# Tuning an antibody against an XRE-family regulator

The target is a transcriptional regulator with an XRE-family HTH domain, from Pseudomonadota.

Target sequence: MHITRSQPPHGMAISDDERAFFIALGGRIAQQRKAQAITQVELAEHLGVSQQAMNSFEKGRRRVPVSLLPVIAQTLQTTLDALVAQDAAPAPTATPKKRGPQKKIRQQIEQIEALPPAKQRAIAQVLDSMLAS

Starting antibody Fv, numbered sequentially along each chain: VH: DVQLQESGPSLVKPSQTLSLTCSVTGDFNENSPYSWIRKFPGNRLEYMGYVNDKGDAGYNPSLKSRISITRDTSKNQYYLDLNSVTTEDTATYYCANTQSIYWGQGTLVTVSA VL: DIVLTQSPATLSVTPGNSVSLSCRASQSIRKFLHWYQQKSHESPRLLIKYASRSISGIPSRFRGRGRGTRFRLSINSVETEDFGMYFCQQRYKPPTTFGGGTKLEIK

Predicted starting complex, target first:
Amino acid sequence: MHITRSQPPHGMAISDDERAFFIALGGRIAQQRKAQAITQVELAEHLGVSQQAMNSFEKGRRRVPVSLLPVIAQTLQTTLDALVAQDAAPAPTATPKKRGPQKKIRQQIEQIEALPPAKQRAIAQVLDSMLAS
Amino acid sequence: DVQLQESGPSLVKPSQTLSLTCSVTGDFNENSPYSWIRKFPGNRLEYMGYVNDKGDAGYNPSLKSRISITRDTSKNQYYLDLNSVTTEDTATYYCANTQSIYWGQGTLVTVSA
Amino acid sequence: DIVLTQSPATLSVTPGNSVSLSCRASQSIRKFLHWYQQKSHESPRLLIKYASRSISGIPSRFRGRGRGTRFRLSINSVETEDFGMYFCQQRYKPPTTFGGGTKLEIK
């Protein structure tokens, strides 16, 4: 039985940890581009790459060269630190049409759900009392 | 539709801080950066700077020592603070999204003793 | 800073005629130039992005062209609602800068 795992899938491909990094980076780029109504073609022009390459960057299928990060950050009005943050998830999708208080309440519910059951019940009792007319 | 509205004082004394608020309503994208732009008498426009969805700001170097642009995500409000104003800061102040597709109506701020 | 020089400063035209407004950059900005209209008592409105790309909701009589250092905004068959100020803007190199504007007025 031979398991040669030295570099199987990848001297040619992105490792699992690198792939997660570039998926998050690409998702943040796409989120910011769409939020500013910049097309993929337009961002590709700023970078001097093809639209196909830009799409691959945004999907995390291709590494973004380090030399492109400054122009991406400048174009999207963000920082290098923000682009490469490891906890950068793809676009949030939970917020419907409304902003502000609904988003904050949703975050608070997630915090409550992470609490021990006894605390959850205590909080629920308080909420029931406040919601009673 | 996205609507932007500037608010704040219309008259500020020299050496004071000019403070303005931009309120954003409608179907906006909370991840978009927002900018401040001013128009001087004589129709000269100056880009002042931006703040993004993470609170990072970038400023025109001509203003960097005096300007602060911040945001309150929970209120969808964006703030301009310009310190140590002079009569040369008299202008109409606009907020806009960074691609300048949506602009506020503008507010005239006069700096006068 | 990249300086944008607009000419003429004022352009008088009879409605129905066509005009062309000029914007010159102090250095190449490739095609990263945008055009805005500002009517009296209104906020600026984006007309053209990336030198020649149309914007949804903008009449097709507005057309942009140019690359490098020389750009033009054409308005075919000027209408009475077109009078006002026109500004070019570069987004190639920080800080973003605007031209001094061209006033389009009725002849």
């Amino acid at each position: 039985m031979h398991i040669t795992r030295s570099q199987p899938p990848h001297g040619m491909a992105i490792s699992d940890d690198e792939r997660a990094f570039f998926i998050a980076l690409g998702g943040r780029i796409a989120q910011q581009r769409k939020a500013q109504a910049i097309t993929q073609v337009e961002l590709a022009e700023h970078l001097g790459v093809s639209q196909q390459a830009m799409n691959s960057f945004e999907k995390g299928r291709r590494r973004v060269p380090v030399s492109l990060l400054p122009v991406i950050a400048q174009t999207l009005q963000t920082t290098l630190d923000a682009l490469v943050a490891q906890d950068a998830a793809p676009a949030p999708t939970a917020t419907p049409k409304k902003r502000g208080p609904q988003k904050k309440i949703r975050q608070q519910i997630e915090q409550i759900e992470a609490l021990p059951p006894a605390k959850q019940r205590a909080i629920a009792q308080v909420l029931d009392s406040m919601l009673a007319s | 539709d996205v609507q932007l509205q500037e608010s704040g004082p219309s008259l500020v004394k020299p050496s004071q801080t000019l403070s303005l608020t931009c309120s954003v309503t409608g179907d906006f994208n909370e991840n978009s950066p927002y900018s401040w732009i001013r128009k001087f008498p004589g129709n000269r426009l100056e880009y002042m700077g931006y703040v993004n969805d993470k609170g990072d700001a970038g400023y025109n170097p001509s203003l960097k020592s005096r300007i602060s642009i911040t945001r309150d995500t929970s209120k969808n409000q964006y703030y301009l603070d310009l310190n140590s104003v002079t009569t040369e800061d008299t202008a109409t102040y606009y907020c806009a999204n960074t691609q300048s597709i949506y602009w506020g109506q503008g507010t005239l701020v006069t700096v006068s003793a | 800073d990249i300086v944008l020089t607009q000419s003429p400063a004022t352009l008088s035209v009879t409605p129905g005629n066509s005009v062309s407004l000029s914007c010159r950059a102090s250095q190449s900005i490739r095609k990263f130039l945008h055009w805005y209209q500002q009517k009296s008592h209104e906020s600026p409105r984006l007309l053209i992005k990336y030198a020649s790309r149309s914007i949804s909701g903008i009449p097709s009589r507005f057309r942009g062209r140019g690359r490098g250092t020389r750009f033009r905004l054409s308005i075919n068959s000027v209408e009475t609602e077109d009078f006002g100020m026109y500004f070019c803007q570069q987004r190639y190199k920080p800080p973003t800068t605007f031209g001094g504007g061209t006033k389009l007025e009725i002849k």

All structures and outcomes here come from computed predictions, not measurements.

## Variant 1

How does the starting design, our first baseline, respond to heavy D56Y in CDR-H2 and light R91S in CDR-L3?

Prediction: The variant comes out behind. Heavy Y56 extends the aspartate's contact with target T79 to T78, while light 91 still only grazes target H46. However, the pose shifts and light Y92 loses its backbone hydrogen bond to target Q74, which may outweigh the added contact.

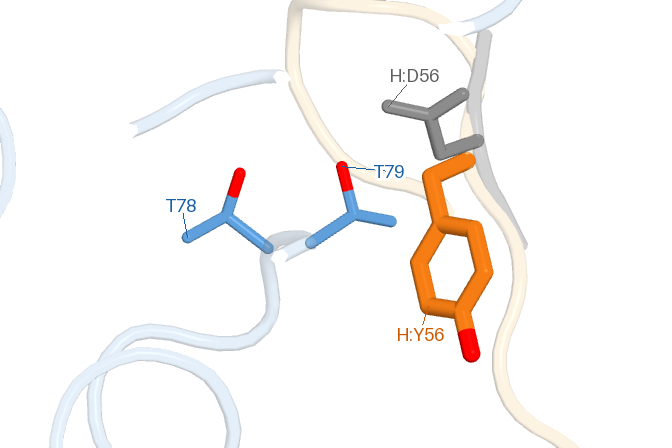
Heavy D56Y near target T78 and T79, with the old side chain gray, the new one orange and target residues blue. Each close-up shows one of several predicted models, with close polar atoms joined by dashes; the text follows the consensus of the predictions, so the two can differ.

## Variant 2

What about heavy N31E in CDR-H1 with light P94Q in CDR-L3?

Prediction: The pair is computed to be highly unfavorable, with no reliable binding geometry. In the baseline, heavy N31 touches target Q31 and hydrogen-bonds through the backbone with Q32, while light P94 rests against target Q74. These contacts alone do not explain the result.

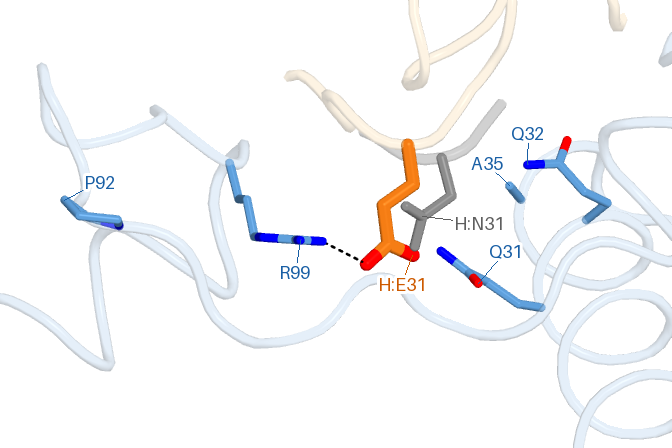
Heavy N31E with target Q31, Q32, A35, P92 and R99.

## Variant 3

What follows from heavy S32Q in CDR-H1 and heavy D53L in CDR-H2?

Prediction: Binding is predicted to diminish sharply, and the docking becomes uncertain. Glutamine needs more room than heavy S32 occupies beside target A35, and leucine cannot reproduce heavy D53's hydrogen bond to target Q32. Either could contribute.

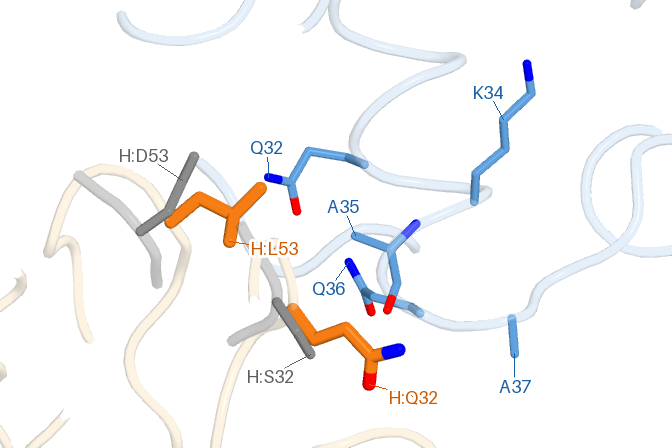
Heavy S32Q and D53L overlaid on the baseline pose near target Q32, A35 and Q36.

## Variant 4

How do heavy N52S in CDR-H2 and light Y50I in CDR-L2 fare?

Prediction: They fall far behind, leaving no dependable pose. Heavy N52 hydrogen-bonds to target T78 and the Q77 backbone, which the shorter serine may not reach. Light Y50 lies against target E42 and H46 and hydrogen-bonds to the histidine, something isoleucine's side chain cannot do.

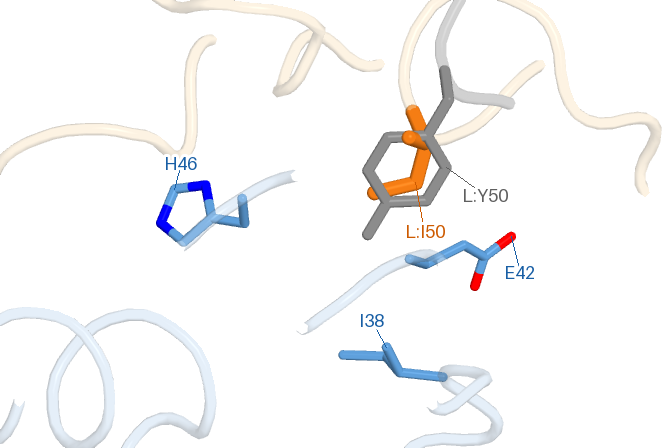
Light Y50I beside target I38, E42 and H46.

## Variant 5

What happens with heavy Y50R in CDR-H2 and light R53N in CDR-L2?

Prediction: The mutations are predicted to be severely damaging, and no convincing complex forms. A flexible, charged side chain replaces the heavy Y50 ring against target Q77. Neutral asparagine also forfeits light R53's salt bridges to target E42 and E45, so both chains probably lose support.

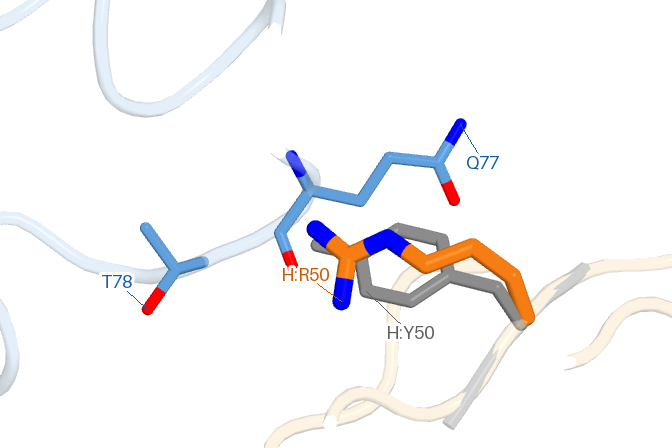
Heavy Y50R overlaid on the baseline pose near target Q77 and T78.

## Variant 6

And if heavy D53I accompanies light R53Y?

Prediction: This variant is predicted to bind much more weakly, with its placement unresolved. Isoleucine cannot make heavy D53's hydrogen bond to target Q32, and tyrosine lacks the positive charge that pairs light R53 with target E42 and E45. Losing both polar interactions is a plausible cause.

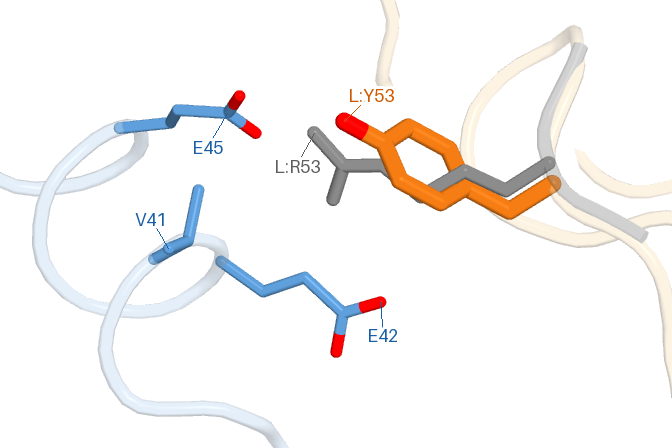
Light R53Y overlaid on the baseline pose near target V41, E42 and E45.

## Variant 7

What does heavy N31E do alongside light F32V in CDR-L1?

Prediction: The pair is predicted to be advantageous and becomes the baseline. Heavy E31 hydrogen-bonds to target Q31, replacing the asparagine's contacts with Q31 and Q32. Light V32 keeps the phenylalanine's contact with target H46.

The pose shifts, perhaps because valine is smaller. Heavy N29 gains a hydrogen bond to the target A35 backbone, and light R30 moves its hydrogen bond from the backbone of target E45 to that of H46, now leaning against E45. The heavy D53 bond to target Q32 and the light K31 salt bridge to target E45 disappear. Since N31E also appears in variant 2, its effect may depend on its partner.

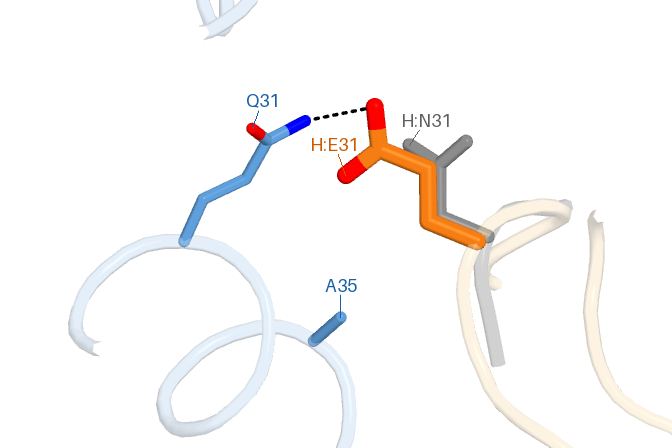
Heavy N31E near target Q31 and A35, with the old binder overlaid on the new pose.

## Variant 8

How does this baseline take heavy F28E and S32F, both in CDR-H1?

Prediction: The change is computed to be unfavorable. Heavy 28 has no consistent target contact before or after, and heavy 32 still just brushes target A35. Three hydrogen bonds vanish as the pose moves: heavy N29 to target A35, heavy T98 to target Q36, and light R30 to target H46. The mutations may act indirectly by reshaping the loop.

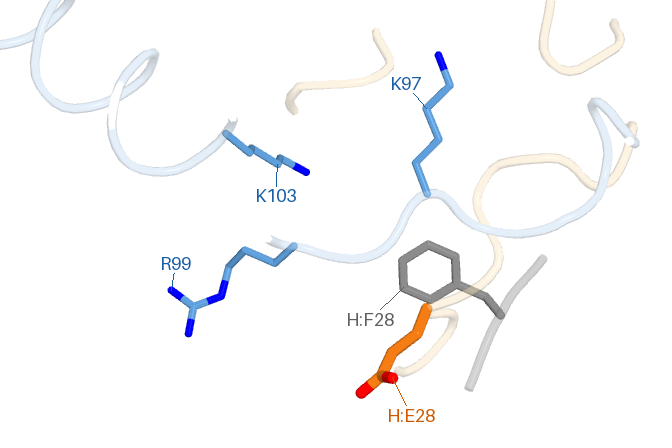
Heavy F28E with target K97, R99 and K103.

## Variant 9

What is the effect of light V32Y with light R91P?

Prediction: It is predicted to be very damaging, and no pose can be trusted. Light V32 sits against target H46, while light R91 skims target H46 and Q77. Proline may distort CDR-L3, or tyrosine may crowd the histidine, although the similarly sized phenylalanine fits in the starting design.

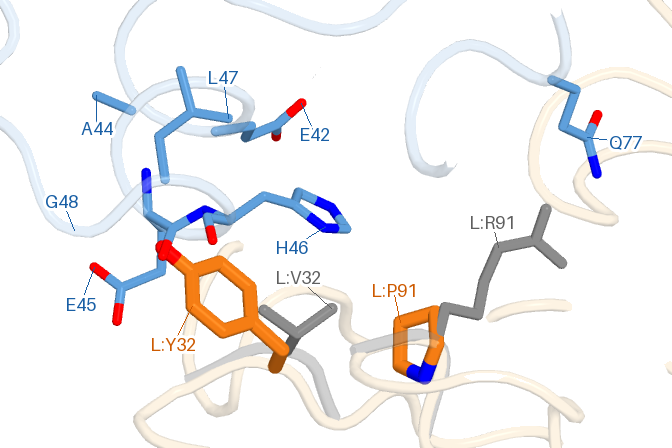
Light V32Y and R91P overlaid on the baseline pose near target E45, H46 and Q77.

## Variant 10

Where do heavy Y50H and the light framework mutation K49Y leave the design?

Prediction: It comes out far behind, without a settled binding mode. Histidine offers target Q77 a smaller, more polar ring than heavy Y50 does. Tyrosine cannot maintain light K49's salt bridge to target E42, probably costing a useful charge pair.

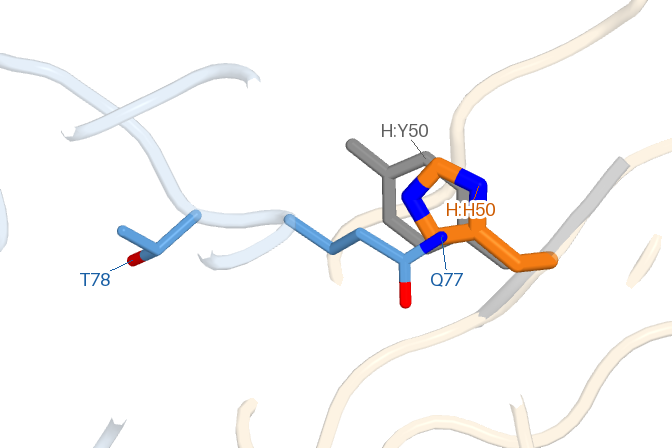
Heavy Y50H overlaid on the baseline pose near target Q77 and T78.

## Variant 11

What if heavy Y50L is combined with light Y50M?

Prediction: Much weaker binding is predicted, and the antibody's position is unclear. Both replacements are hydrophobic, but neither supplies the flat ring that meets target Q77 on the heavy side or target E42 and H46 on the light side. Methionine also lacks a hydroxyl for H46. Hydrophobicity alone seems insufficient.

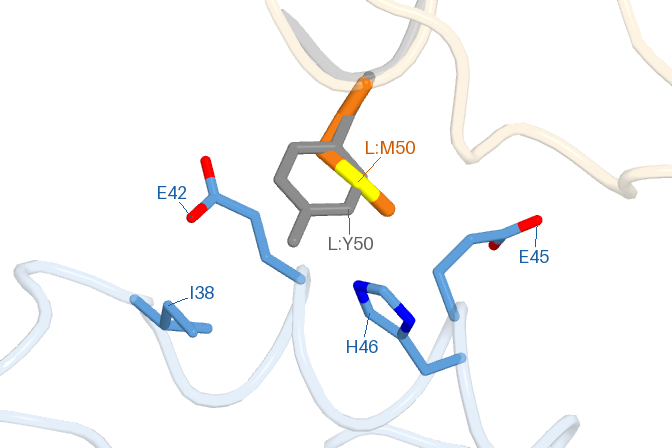
Light Y50M overlaid on the baseline pose near target I38, E42, E45 and H46.

## Variant 12

How do light Y50V and R53M, both in CDR-L2, compare with the baseline?

Prediction: They are predicted to diminish binding. Light V50 touches target E45 but gives up the tyrosine's contacts with E42 and H46, including the hydrogen bond, a likely cost. Light M53 rests against target E42, where the arginine only grazes T39, V41 and E42. In the shifted pose, light R30's contact and light K31's backbone hydrogen bond with target E45 are also lost.

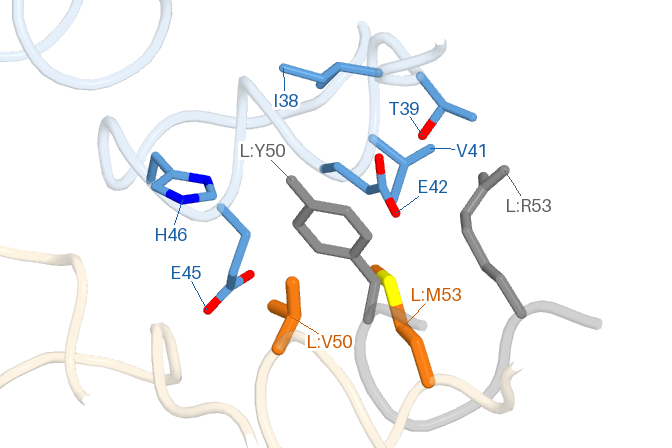
Light Y50V and R53M near target E42, E45 and H46.

## Variant 13

What comes of pairing heavy D56Y with light P94Q?

Prediction: The variant is predicted to bind more tightly and becomes the baseline. Both positions keep their partners, heavy 56 against target T79 and light 94 against target Q74. The pose adjusts, and light Y92 regains its backbone hydrogen bond to target Q74, perhaps because removing proline relaxes CDR-L3. Each mutation appears earlier in an unfavorable pair, so context seems to matter, and neither can take sole credit.

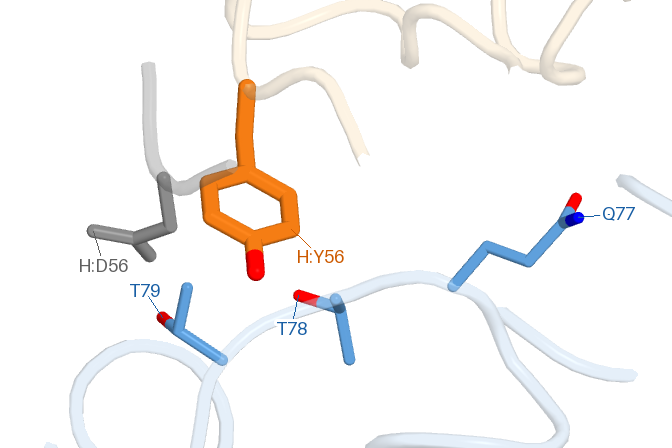
Heavy D56Y beside target Q77, T78 and T79.

## Variant 14

What do heavy E30I in CDR-H1 and heavy Q99L in CDR-H3 bring?

Prediction: They are computed to be unfavorable. Heavy I30 loses the glutamate's faint contact with target P96 and K97. Heavy Q99 sits against target I38, whereas leucine only brushes Q36, A37 and I38. The pose moves, breaking heavy T98's hydrogen bonds to target Q36 and Q77 and light R30's contact with target E45, which may explain the decline.

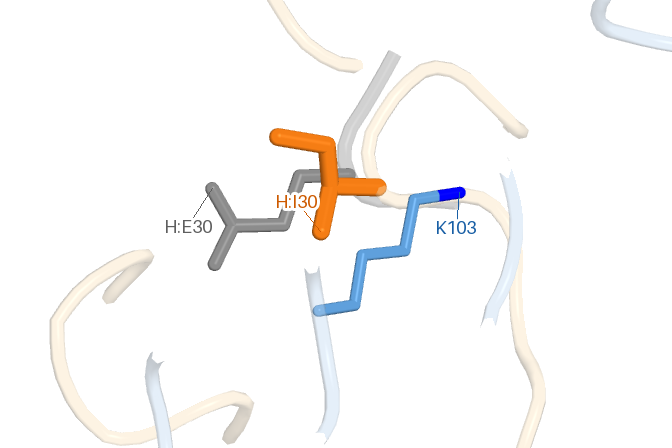
Heavy E30I and target K103, with the old binder overlaid on the new pose.

## Variant 15

How does CDR-L3 respond to light Y92L and K93Q?

Prediction: The pair is predicted to be tolerated, with no clear gain, so the baseline stays. Light L92 adds contact with target H46 and keeps the hydrogen bond to target Q74, presumably because that bond uses the backbone. Light 93 remains marginal to target Q74. As the pose shifts, light R30 trades its packing against target E45 for a hydrogen bond to that residue's backbone.

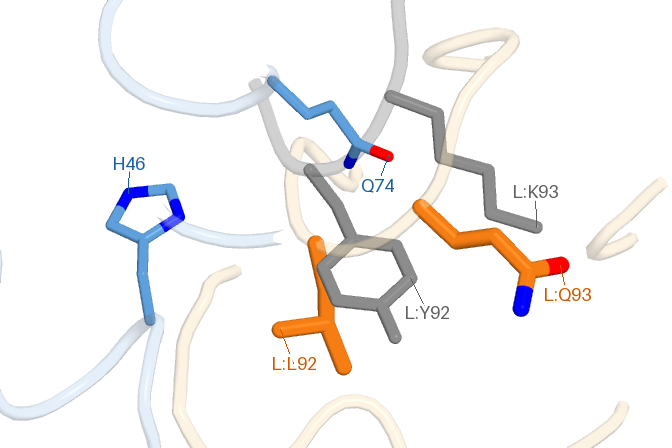
Light Y92L and K93Q near target H46 and Q74.

## Variant 16

What results from heavy P33N in CDR-H1 with heavy D53Y?

Prediction: The variant comes out about level and is not carried forward. Heavy N33 hydrogen-bonds to target Q36 and Q77, which the proline simply rests against. Heavy Y53 touches and hydrogen-bonds to target Q32, where the aspartate no longer has a regular contact. Meanwhile, the pose shifts and light K49 loses packing against target E42. The new bonds may merely replace those made with water.

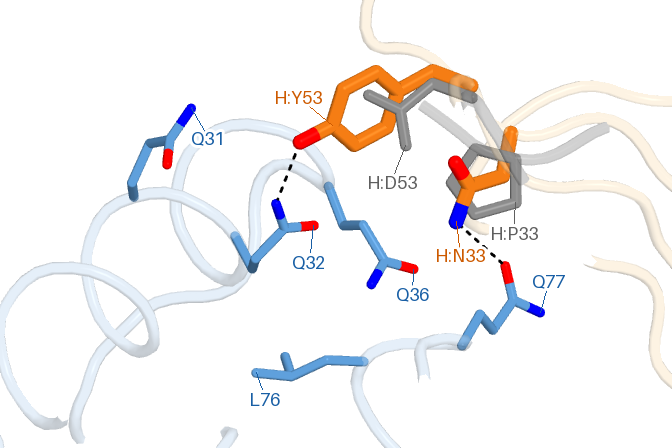
Heavy P33N and D53Y near target Q32, Q36 and Q77, with the old binder overlaid on the new pose.

## Variant 17

What about heavy D27I in CDR-H1 with light Y50K?

Prediction: The pair is predicted to be strongly damaging, with no credible docking. Heavy D27 has no lasting target contact, which casts suspicion on light Y50K, though a loop effect remains possible. Lysine's charge could suit target E42, but it lacks the ring that lies against E42 and H46.

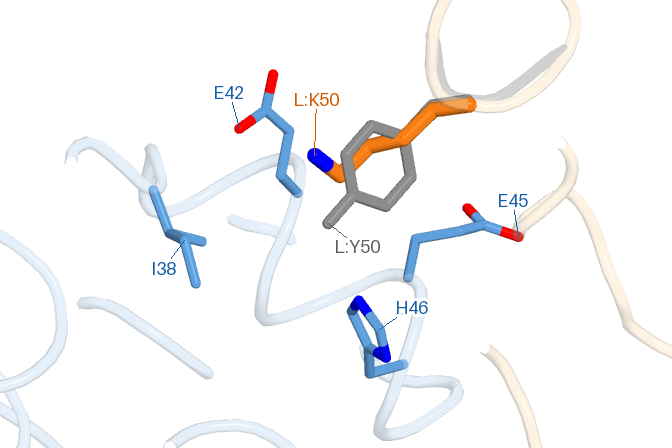
Light Y50K overlaid on the baseline pose near target I38, E42, E45 and H46.

## The resulting design

Variant 13 is the best overall, carrying heavy N31E and D56Y with light F32V and P94Q. It comes out ahead of the start in the prediction, with a confidently modelled interface.

Final sequence: VH: DVQLQESGPSLVKPSQTLSLTCSVTGDFNEESPYSWIRKFPGNRLEYMGYVNDKGYAGYNPSLKSRISITRDTSKNQYYLDLNSVTTEDTATYYCANTQSIYWGQGTLVTVSA VL: DIVLTQSPATLSVTPGNSVSLSCRASQSIRKVLHWYQQKSHESPRLLIKYASRSISGIPSRFRGRGRGTRFRLSINSVETEDFGMYFCQQRYKQPTTFGGGTKLEIK

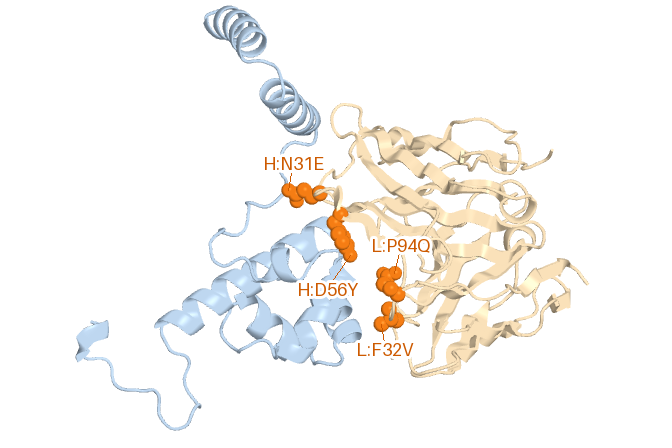
The final complex, with the target pale blue, the binder pale orange and side chains that differ from the start as orange spheres.

## What this target wants

Around target E42, E45 and H46, the predictions favor tyrosine at light 50, positive charges at light 49 and 53 facing E42, and light R30 and K31 alongside E45. Valine suffices at light 32.

Around target Q36 and Q77, they favor the ring of heavy Y50 and hydrogen bonds from heavy Y47, N52 and T98, with heavy Q99 against target I38. At the edges, heavy N29 bonds to the target A35 backbone, heavy Y56 meets target T79, and light Q94 meets target Q74. Light 92 reaches target Q74 through its backbone and accepts tyrosine or leucine.

The predictions argue against replacing either Y50, removing the positive charges facing target E42, or assuming that extra hydrogen bonds bring a gain. Because every variant changes two residues, these preferences remain inferences, and any mutation is best judged together with its partner.